# Mutating a minibinder against UPF0215 protein Mcup_0002

The target is UPF0215 protein Mcup_0002 from Metallosphaera.

Target sequence: MLISGVDDGFFPLSYKGGKGKSPLVVTLFEDLAFKDVNLGFITVDGSDAKEAFCKINWGVTTIFDGVTFAGFNYIIPDKNYIIFYGYRPNVAKVKLALDKHFHDDREEKIISILERLVRIESRWGPVYLYTDLDLTLARNLIDKYQVLSKYPEPIRYAHVIGKALGHWHARC

Starting binder sequence: MENFSIKFGEETLKAFSEFVKKKFGSASSSSSREEKLEELVKLAEEKPELFPEFMDELMKKLKKKKKKK

In silico complex, binder last:
């Protein structure tokens, strides 16, 4: 079984408002084996994350580390996805930030997903999912990949790579 | 830095293997694609000060290949 994880990376605060780029990292796992990784860059607070993801993904079931990436850039997946949160987002706070800074339709898309997260118990405490998969299947996938922490390995690996890549990119 | 992506194909992993050999010696060597990818994650996690050096070397190699084509 092939599965991917998606996370962003580090960016300096000065990049907010579209002033710089941050990593987007897509991992590929076959069962528990890390098989491949692709790297891209997206605009902080931009709207290019979906396009970047589409260029570098493998078309397999994908766990996304949240719905937003590089600030309030975002990816609304088409099919075979799990949007994963290790905590319950503060939807009111997110809405206030979006109201203040963005005037396009991203707020409606992002908030709709955050309001629909389903709480699932896991060995590492509760997690919060939005998914188009059968919920029993999604729960089993999350459980399988929670090897070292609350965060599934595909997005944990993406996070590690994204953090390092972002710090490298910020030097340039 | 403009829009770009990096796919980890043979040349990228070869560059990584050469970097590791230069920094840590050749004893670790010749590992499968999966082992090289795991080493990459370990480098990023455990030795974040070296990851930028690898990226700098990789980008130099990629730029040289573009000029030759």
């Amino acid at each position: 079984m092939l599965i991917s994880g998606v996370d962003d990376g580090f960016f300096p605060l000065s990049y907010k408002g579209g002033k710089g780029k941050s990593p987007l990292v897509v991992t590929l796992f076959e069962d528990l084996a890390f098989k491949d990784v692709n790297l891209g860059f997206i605009t902080v607070d931009g709207s290019d994350a979906k396009e970047a993801f589409c260029k570098i993904n493998w078309g397999v079931t994908t766990i996304f580390d949240g719905v937003t990436f590089a600030g309030f850039n975002y990816i609304i997946p088409d099919k075979n996805y799990i949007i994963f949160y290790g905590y319950r987002p503060n939807v009111a706070k997110v809405k206030l930030a979006l109201d203040k800074h963005f005037h396009d339709d991203r707020e409606e898309k992002i908030i709709s997903i955050l309001e629909r997260l389903v709480r699932i118990e896991s060995r590492w405490g509760p997690v919060y999912l939005y998914t188009d998969l059968d919920l029993t299947l999604a729960r089993n996938l999350i459980d399988k990949y929670q090897v070292l922490s609350k965060y599934p390995e595909p997005i944990r690996y993406a996070h590690v790579i994204g953090k390092a890549l972002g710090h490298w990119h910020a030097r340039c | 830095m403009e829009n770009f992506s990096i796919k980890f194909g043979e040349e990228t992993l070869k560059a990584f293997s050469e970097f590791v050999k230069k920094k840590f010696g050749s004893a670790s060597s010749s590992s499968s694609r999966e082992e090289k990818l795991e080493e990459l994650v370990k480098l990023a996690e455990e030795k974040p000060e070296l990851f930028p050096e690898f990226m700098d070397e990789l980008m130099k190699k990629l730029k040289k290949k573009k000029k030759k084509k």

Every structure and binding outcome described here is computed, not measured.

## Round 1

Should a binder with arginine 33 to lysine and proline 52 to tyrosine take priority over the starting design?

Yes, predicted binding rises, and this variant becomes the reference, the design on which further mutations are made and judged. In binder helix 2, Lys33 keeps the salt bridge to target Asp36 but loses arginine's hydrogen bond to the target's Lys35 backbone. In helix 3, Tyr52 rests against target Trp168 and Arg171, as proline did, and also reaches His167. That wider contact may help, although neither mutation is tested alone.

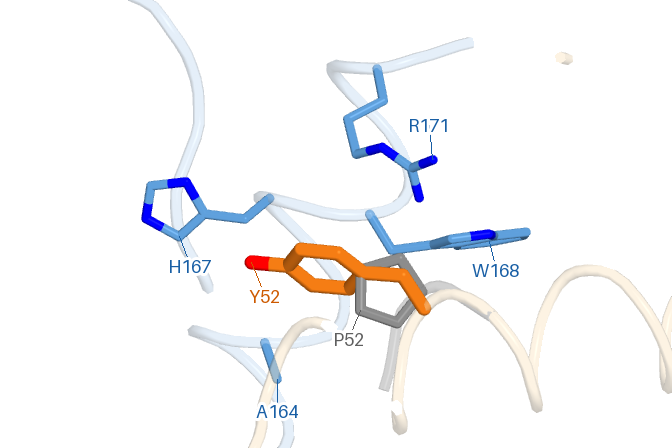
Proline 52 to tyrosine, with the old side chain gray, the new one orange, and target Ala164, His167, Trp168 and Arg171 blue. These views use one predicted model apiece and draw its polar contacts as dashes; some don't hold up in repeat predictions, and the text doesn't count them.

## Round 2

Which way does binding move with isoleucine 6 to glutamate and glutamate 38 to glutamine?

Downward, in the prediction, so the reference stays. Binder loop residue 6 keeps its backbone hydrogen bond to target Leu39 but no longer packs against it, while Gln38 still hydrogen-bonds to target Tyr157 but loses touch with Phe34. A charged glutamate is a poor partner for leucine, which may explain part of the decline.

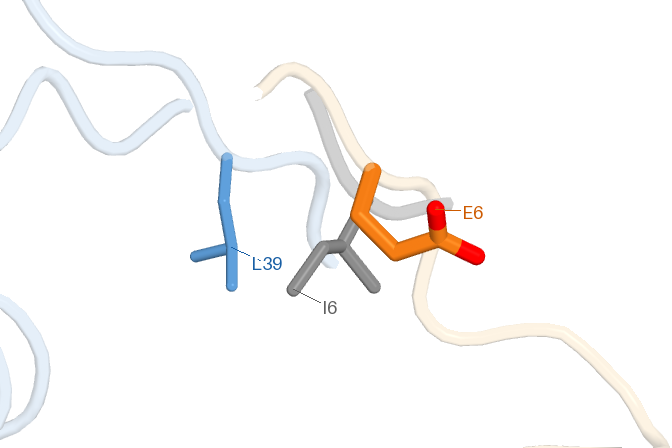
Isoleucine 6 to glutamate, beside target Leu39.

## Round 3

Are glutamate 34 to aspartate and aspartate 56 to glutamate harmful or helpful to the complex?

Together they are predicted to be harmful, and both are dropped. Binder Asp34 retains the salt bridge to target Lys35, and Glu56 the hydrogen bond to target Trp168. Elsewhere, binder Glu38 loses contact with target Phe34, but so small a change does not clearly explain the result.

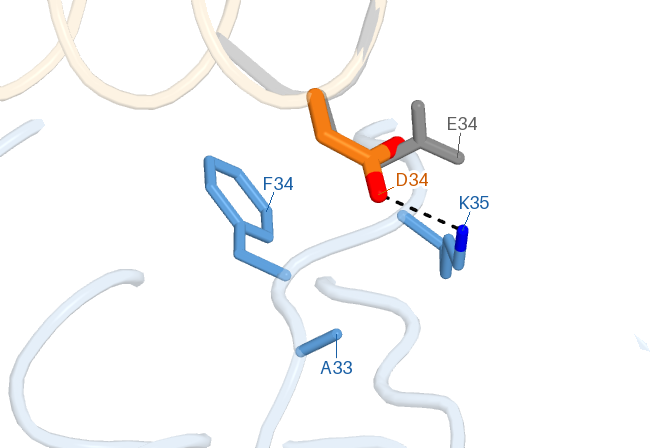
Glutamate 34 to aspartate, with target Ala33, Phe34 and Lys35.

## Round 4

Would binding suffer with serine 5 to valine and isoleucine 6 to tryptophan?

No, it is expected to hold about steady, and the reference is unchanged. Binder Val5 settles against target Lys55 and Ile56, where serine only grazed the surface. Trp6 preserves both the backbone hydrogen bond and the packing with target Leu39. The loop seems to tolerate a larger hydrophobic residue here, with no evident net gain.

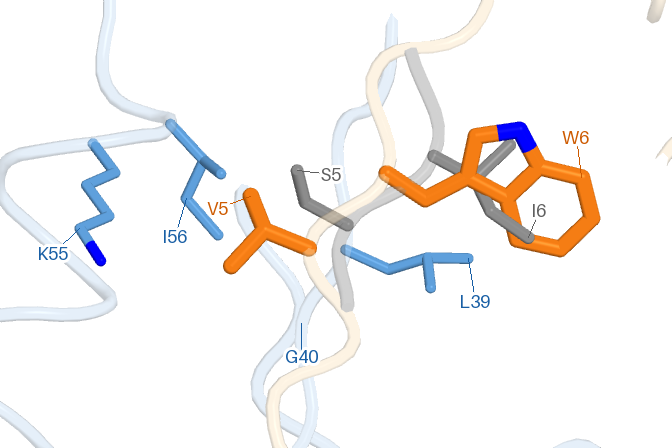
Isoleucine 6 to tryptophan and serine 5 to valine, with target Leu39, Gly40, Lys55 and Ile56.

## Round 5

What is the effect of glutamate 34 to isoleucine and leucine 37 to threonine?

Unfavourable: modelled binding weakens, and neither is kept. Binder Ile34 touches target Ala33 and Lys35 but cannot form glutamate's salt bridge. Binder Leu37 spans target Phe34, Lys35 and Asp36, whereas the shorter threonine reaches only Phe34. Either the lost charge pair or the reduced coverage could be responsible.

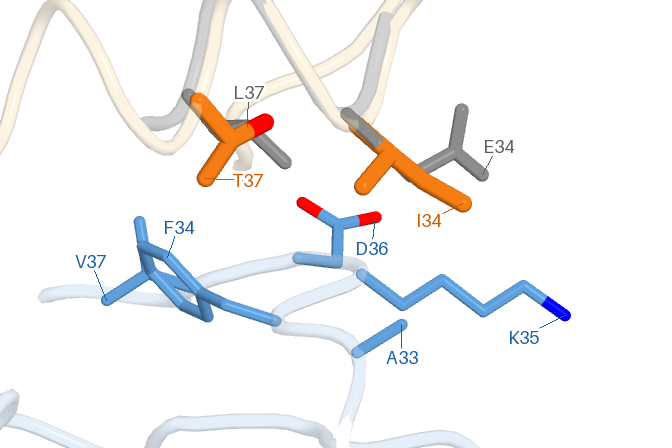
Leucine 37 to threonine and glutamate 34 to isoleucine, along target Ala33 through Val37.

## Round 6

Is a variant combining asparagine 3 to glutamine, serine 5 to valine, lysine 33 to asparagine and alanine 44 to phenylalanine worth prioritizing?

No, predicted binding falls sharply, and the reference stands. Binder Gln3 loses the hydrogen bond to target Lys21, and neutral Asn33 gives up the salt bridge to target Asp36. Val5 meets target Ile56, while Phe44, despite its size, only brushes target Val160.

Elsewhere, binder Glu34 approaches the like-charged target Glu30 and binder Met55 leaves target Leu165, though binder Glu45 gains a salt bridge to target Arg156. The lost polar contacts plausibly contribute, but the four mutations cannot be separated.

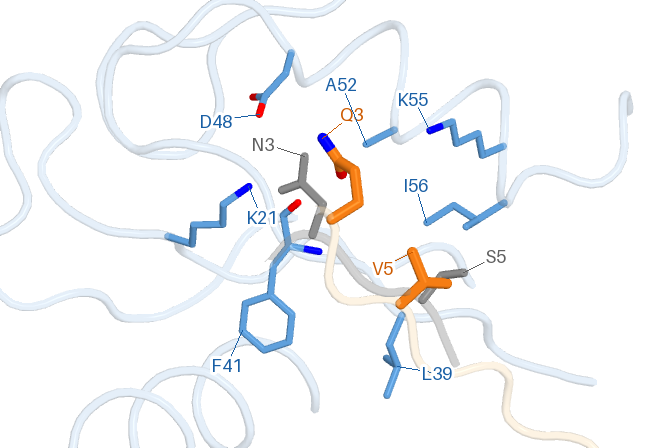
Asparagine 3 to glutamine and serine 5 to valine, with target residues including Lys21, Phe41 and Ile56.

## Round 7

In which direction do leucine 37 to glutamine and glutamate 38 to leucine shift binding?

Steeply downward, as computed, so both are discarded. Binder Gln37 still touches target Phe34 and Asp36, and adds hydrogen bonds to Asp36 and to the backbone of Lys35 and Asp36. Binder Leu38 stays against target Tyr157 but loses the hydrogen bond to it and the contact with Phe34. The new bonds apparently fail to compensate, perhaps because burying an amide means stripping away its water.

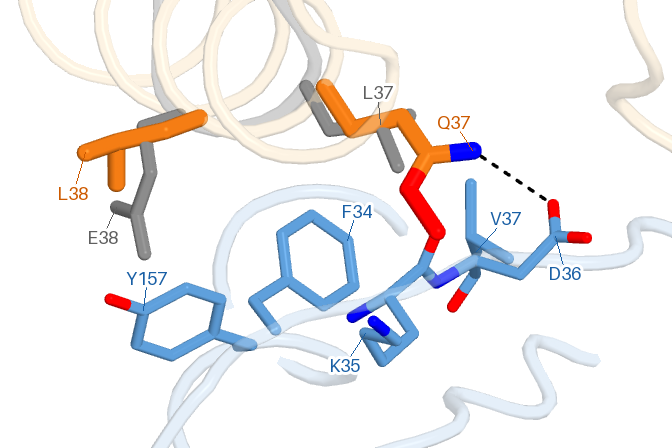
Leucine 37 to glutamine and glutamate 38 to leucine, with target Phe34 through Val37 and Tyr157.

## Round 8

Do asparagine 3 to glutamine and leucine 37 to valine help or harm the complex?

They are predicted to harm it greatly, and the reference holds. Binder Gln3 again lacks the hydrogen bond to target Lys21. Val37, like threonine earlier, retains target Phe34 but loses Lys35 and Asp36. This suggests that position 37 needs reach as well as hydrophobicity, although Gln3 may share the blame.

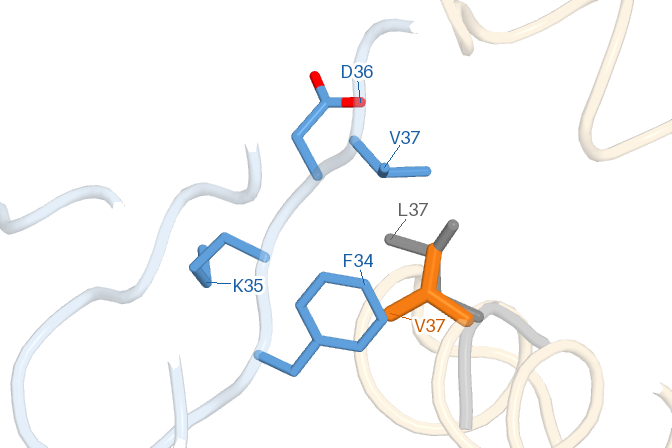
Leucine 37 to valine, facing target Phe34, Lys35, Asp36 and Val37.

## Round 9

If phenylalanine 4 to histidine and lysine 33 to glutamate were made, would binding suffer?

Yes, modelled binding suffers, and neither carries forward. Binder Phe4 lies against target Phe41, which the more polar histidine only skims. Glu33 loses the salt bridge to target Asp36 and finds no lasting partner, consistent with one acid repelling another.

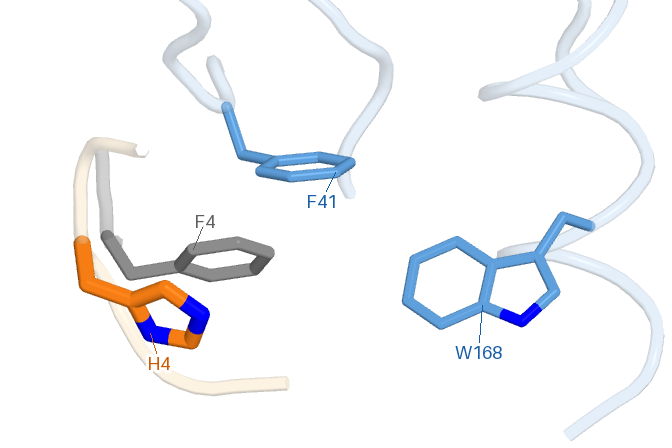
Phenylalanine 4 to histidine, with target Phe41 and Trp168.

## Round 10

How do phenylalanine 8 to asparagine, leucine 37 to asparagine, phenylalanine 51 to tyrosine and aspartate 56 to glycine affect binding?

Very unfavourably, in the prediction, and all are dropped. The variant cannot be placed reliably on the target, so its contacts are unknown. In the reference, binder Phe8 covers target Val37 and Leu39, Leu37 covers target Phe34 through Asp36, Phe51 meets target Ala164, and Asp56 hydrogen-bonds to target Trp168. Making hydrophobic sites more polar while putting glycine in a helix could disturb both the interface and the fold.

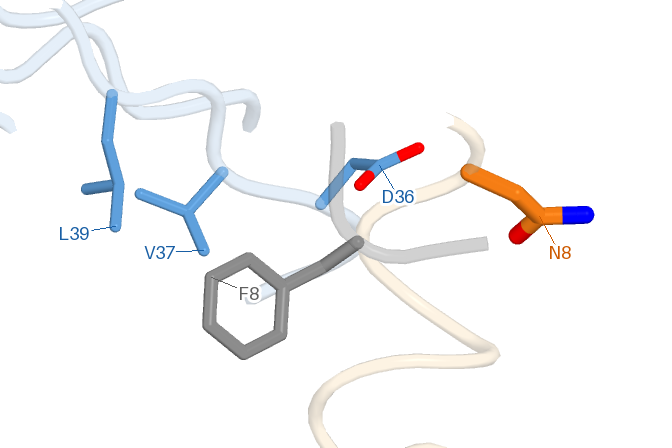
Phenylalanine 8 to asparagine, overlaid on the reference pose near target Asp36, Val37 and Leu39.

## Round 11

Do asparagine 3 to leucine and phenylalanine 4 to methionine deserve priority?

Not particularly: predicted binding is about the same, so the reference remains. Binder Leu3 trades the hydrogen bond with target Lys21 for contact with target Phe41, which Met4 now scarcely reaches. One hydrophobic residue may be standing in for its neighbour, and the Lys21 bond appears dispensable in this setting.

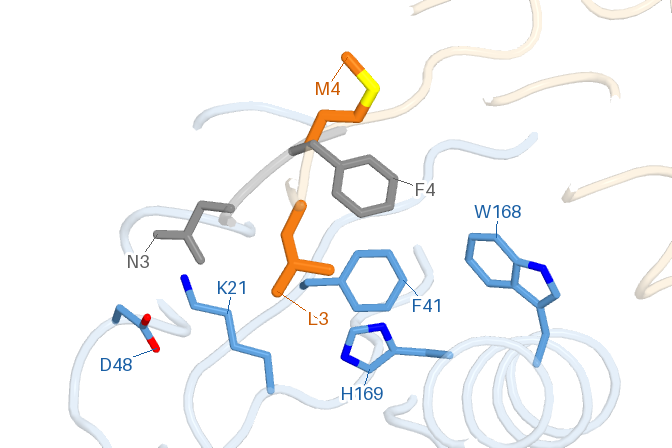
Phenylalanine 4 to methionine and asparagine 3 to leucine, with target residues including Lys21, Phe41 and Trp168.

## Round 12

Which way does binding go with glutamate 34 to arginine and aspartate 56 to glutamate?

Downward: computed binding deteriorates, and the pair is set aside. Binder Arg34 exchanges the salt bridge with target Lys35 for one with target Glu30, and leans on Ala33. Binder Glu56 keeps the hydrogen bond to target Trp168. The new charge pair may be a poorer substitute, but Glu56, also present in round 3, could itself be costly.

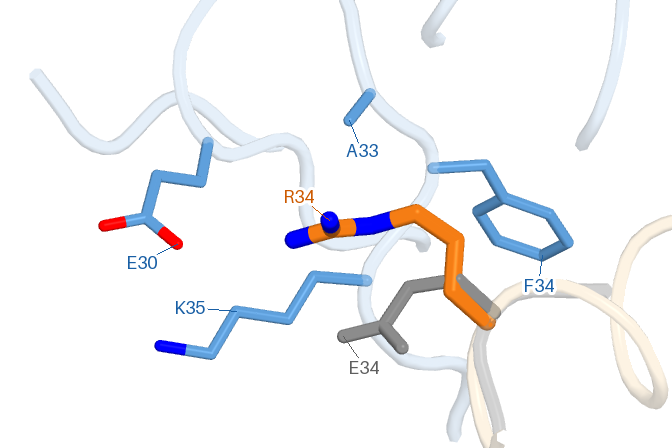
Glutamate 34 to arginine, with target Glu30, Ala33, Phe34 and Lys35.

## Round 13

Is the combination of methionine 1 to histidine, phenylalanine 8 to methionine, valine 20 to methionine and tyrosine 52 to serine harmful or helpful?

Helpful, according to the prediction, and all four enter the new reference. Binder His1 only grazes target His169, where methionine lay against both His169 and Trp168. Met8 keeps its backbone hydrogen bond and packing with target Val37 but loses Leu39. Residue 20, in binder helix 1, has no persistent target contact before or after, and Ser52 retains only target Trp168.

These shrinking contacts do not explain the gain, though they suggest that tyrosine's broad reach at position 52 is not required.

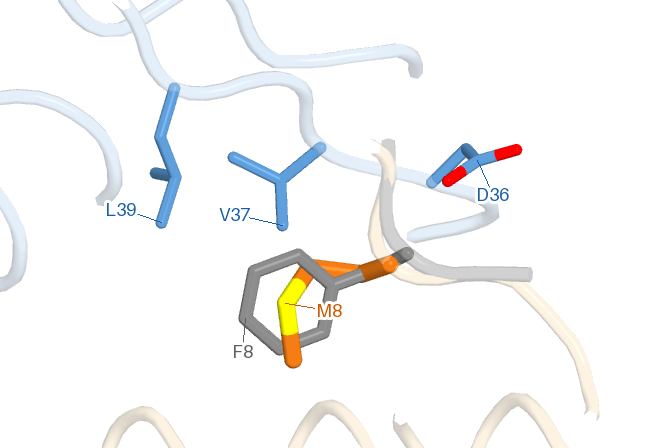
Phenylalanine 8 to methionine, with target Asp36, Val37 and Leu39.

## Round 14

Would binding suffer from lysine 7 to glutamate, valine 41 to leucine, methionine 55 to leucine and methionine 59 to leucine?

Yes, it is expected to weaken, so the round 13 reference stays. Binder Glu7 largely loses contact with target Asn38, and the adjacent Met8 loses its backbone hydrogen bond to target Val37. Leu41 keeps target Tyr157, Val160 and Ile161 but not Phe34. Leu55 and Leu59 both still meet target Trp168, although position 55 loses target Leu165. A loosened loop and a poorer hydrophobic fit are both plausible causes.

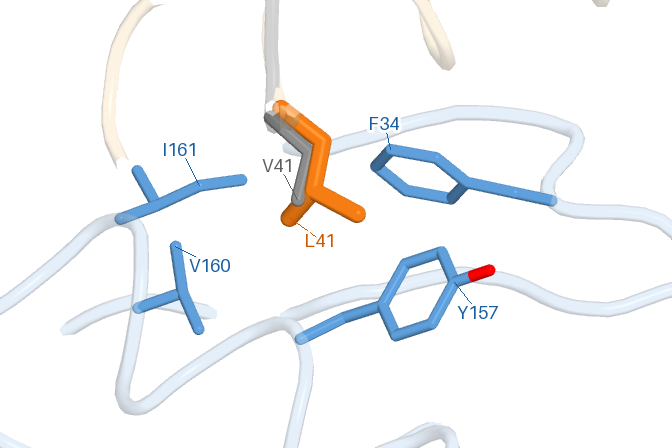
Valine 41 to leucine, among target Phe34, Tyr157, Val160 and Ile161.

## Round 15

What effect do glutamate 2 to aspartate and lysine 7 to histidine have?

A favourable one: predicted binding improves, and this variant becomes the reference. Binder residue 2 goes from no stable contact to a glancing one with target Lys21. His7 keeps lysine's contact with target Asn38, and also packs against and hydrogen-bonds to target Asp36. Binder Met8 now reaches target Leu39, and binder Lys33 bonds to the target's Lys35 backbone. The contacts suggest that the histidine ring helps seat the loop along the target strand, but its effect is not isolated from that of Asp2.

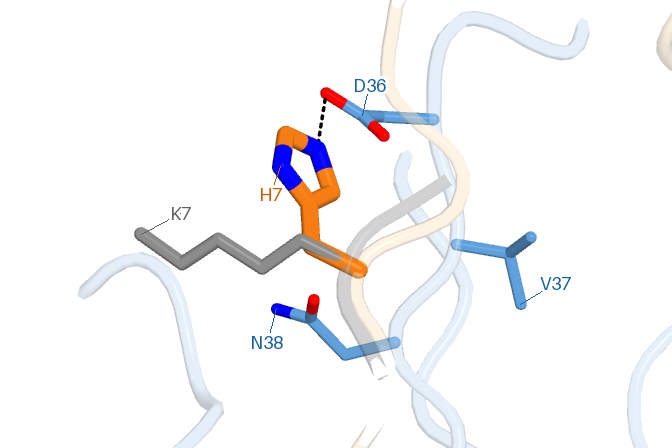
Lysine 7 to histidine, with target Asp36, Val37 and Asn38.

## Round 16

Should phenylalanine 4 to leucine, glutamate 34 to phenylalanine, glutamate 38 to serine and aspartate 56 to asparagine be prioritized together?

No, modelled binding falls, and the reference is retained. Binder Leu4 still meets target Phe41, and Asn56 still hydrogen-bonds to target Trp168. However, binder Phe34 touches target Lys35 without a salt bridge, and the short Ser38 loses both the hydrogen bond and the packing with target Tyr157. These helix 2 losses offer a reasonable, though unproven, explanation.

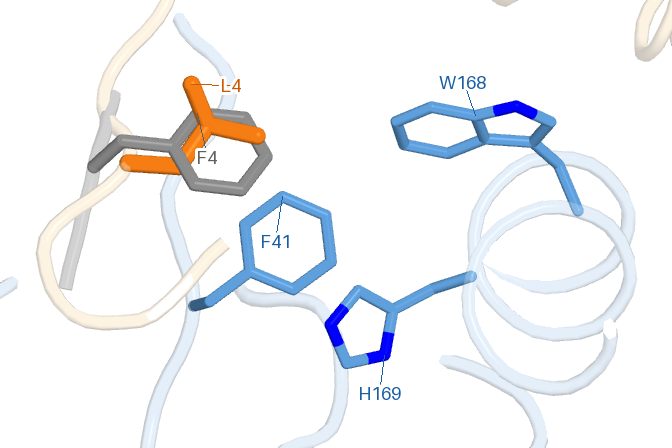
Phenylalanine 4 to leucine, with target Phe41, Trp168 and His169.

## The resulting design and what the target wants

The best design is that of round 15, which accumulates the mutations of rounds 1, 13 and 15, with serine superseding tyrosine at position 52. It is predicted to bind far better than the start, through a confidently modelled interface.

Final binder sequence: HDNFSIHMGEETLKAFSEFMKKKFGSASSSSSKEEKLEELVKLAEEKPELFSEFMDELMKKLKKKKKKK

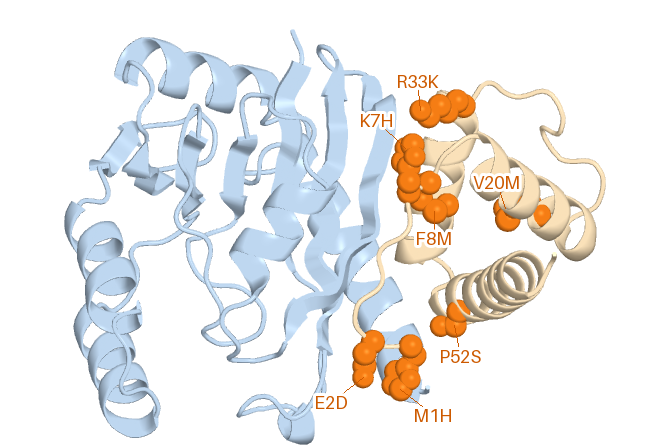
The whole final complex, with the target pale blue, the binder pale orange, and side chains that differ from the start as orange spheres.

Because the mutations always come in groups, preferences at single positions are inferences. Along the target strand from Asp36 to Phe41, the predictions favour a binder loop whose residues 6 and 8 make backbone hydrogen bonds. They also favour hydrophobic side chains at those positions, histidine at 7 against target Asp36, and a hydrophobic residue at 3 or 4 against target Phe41.

In binder helix 2, they favour a positive residue at 33 for target Asp36, glutamate at 34 for target Lys35, leucine at 37 across target Phe34 and Lys35, glutamate at 38 for target Tyr157, and valine at 41 between target Phe34 and the target helix. In helix 3, the favoured design covers target Ala164, Leu165 and Trp168 with hydrophobic Phe51, Met55 and Met59, while Asp56 hydrogen-bonds to that tryptophan and position 52 can be small.

The predictions argue against shorter or polar residues at binder position 37, acids at 6, 7 or 33, and replacing Glu34, Glu38 or Asp56, even when the substitute keeps a similar contact or gains a new one.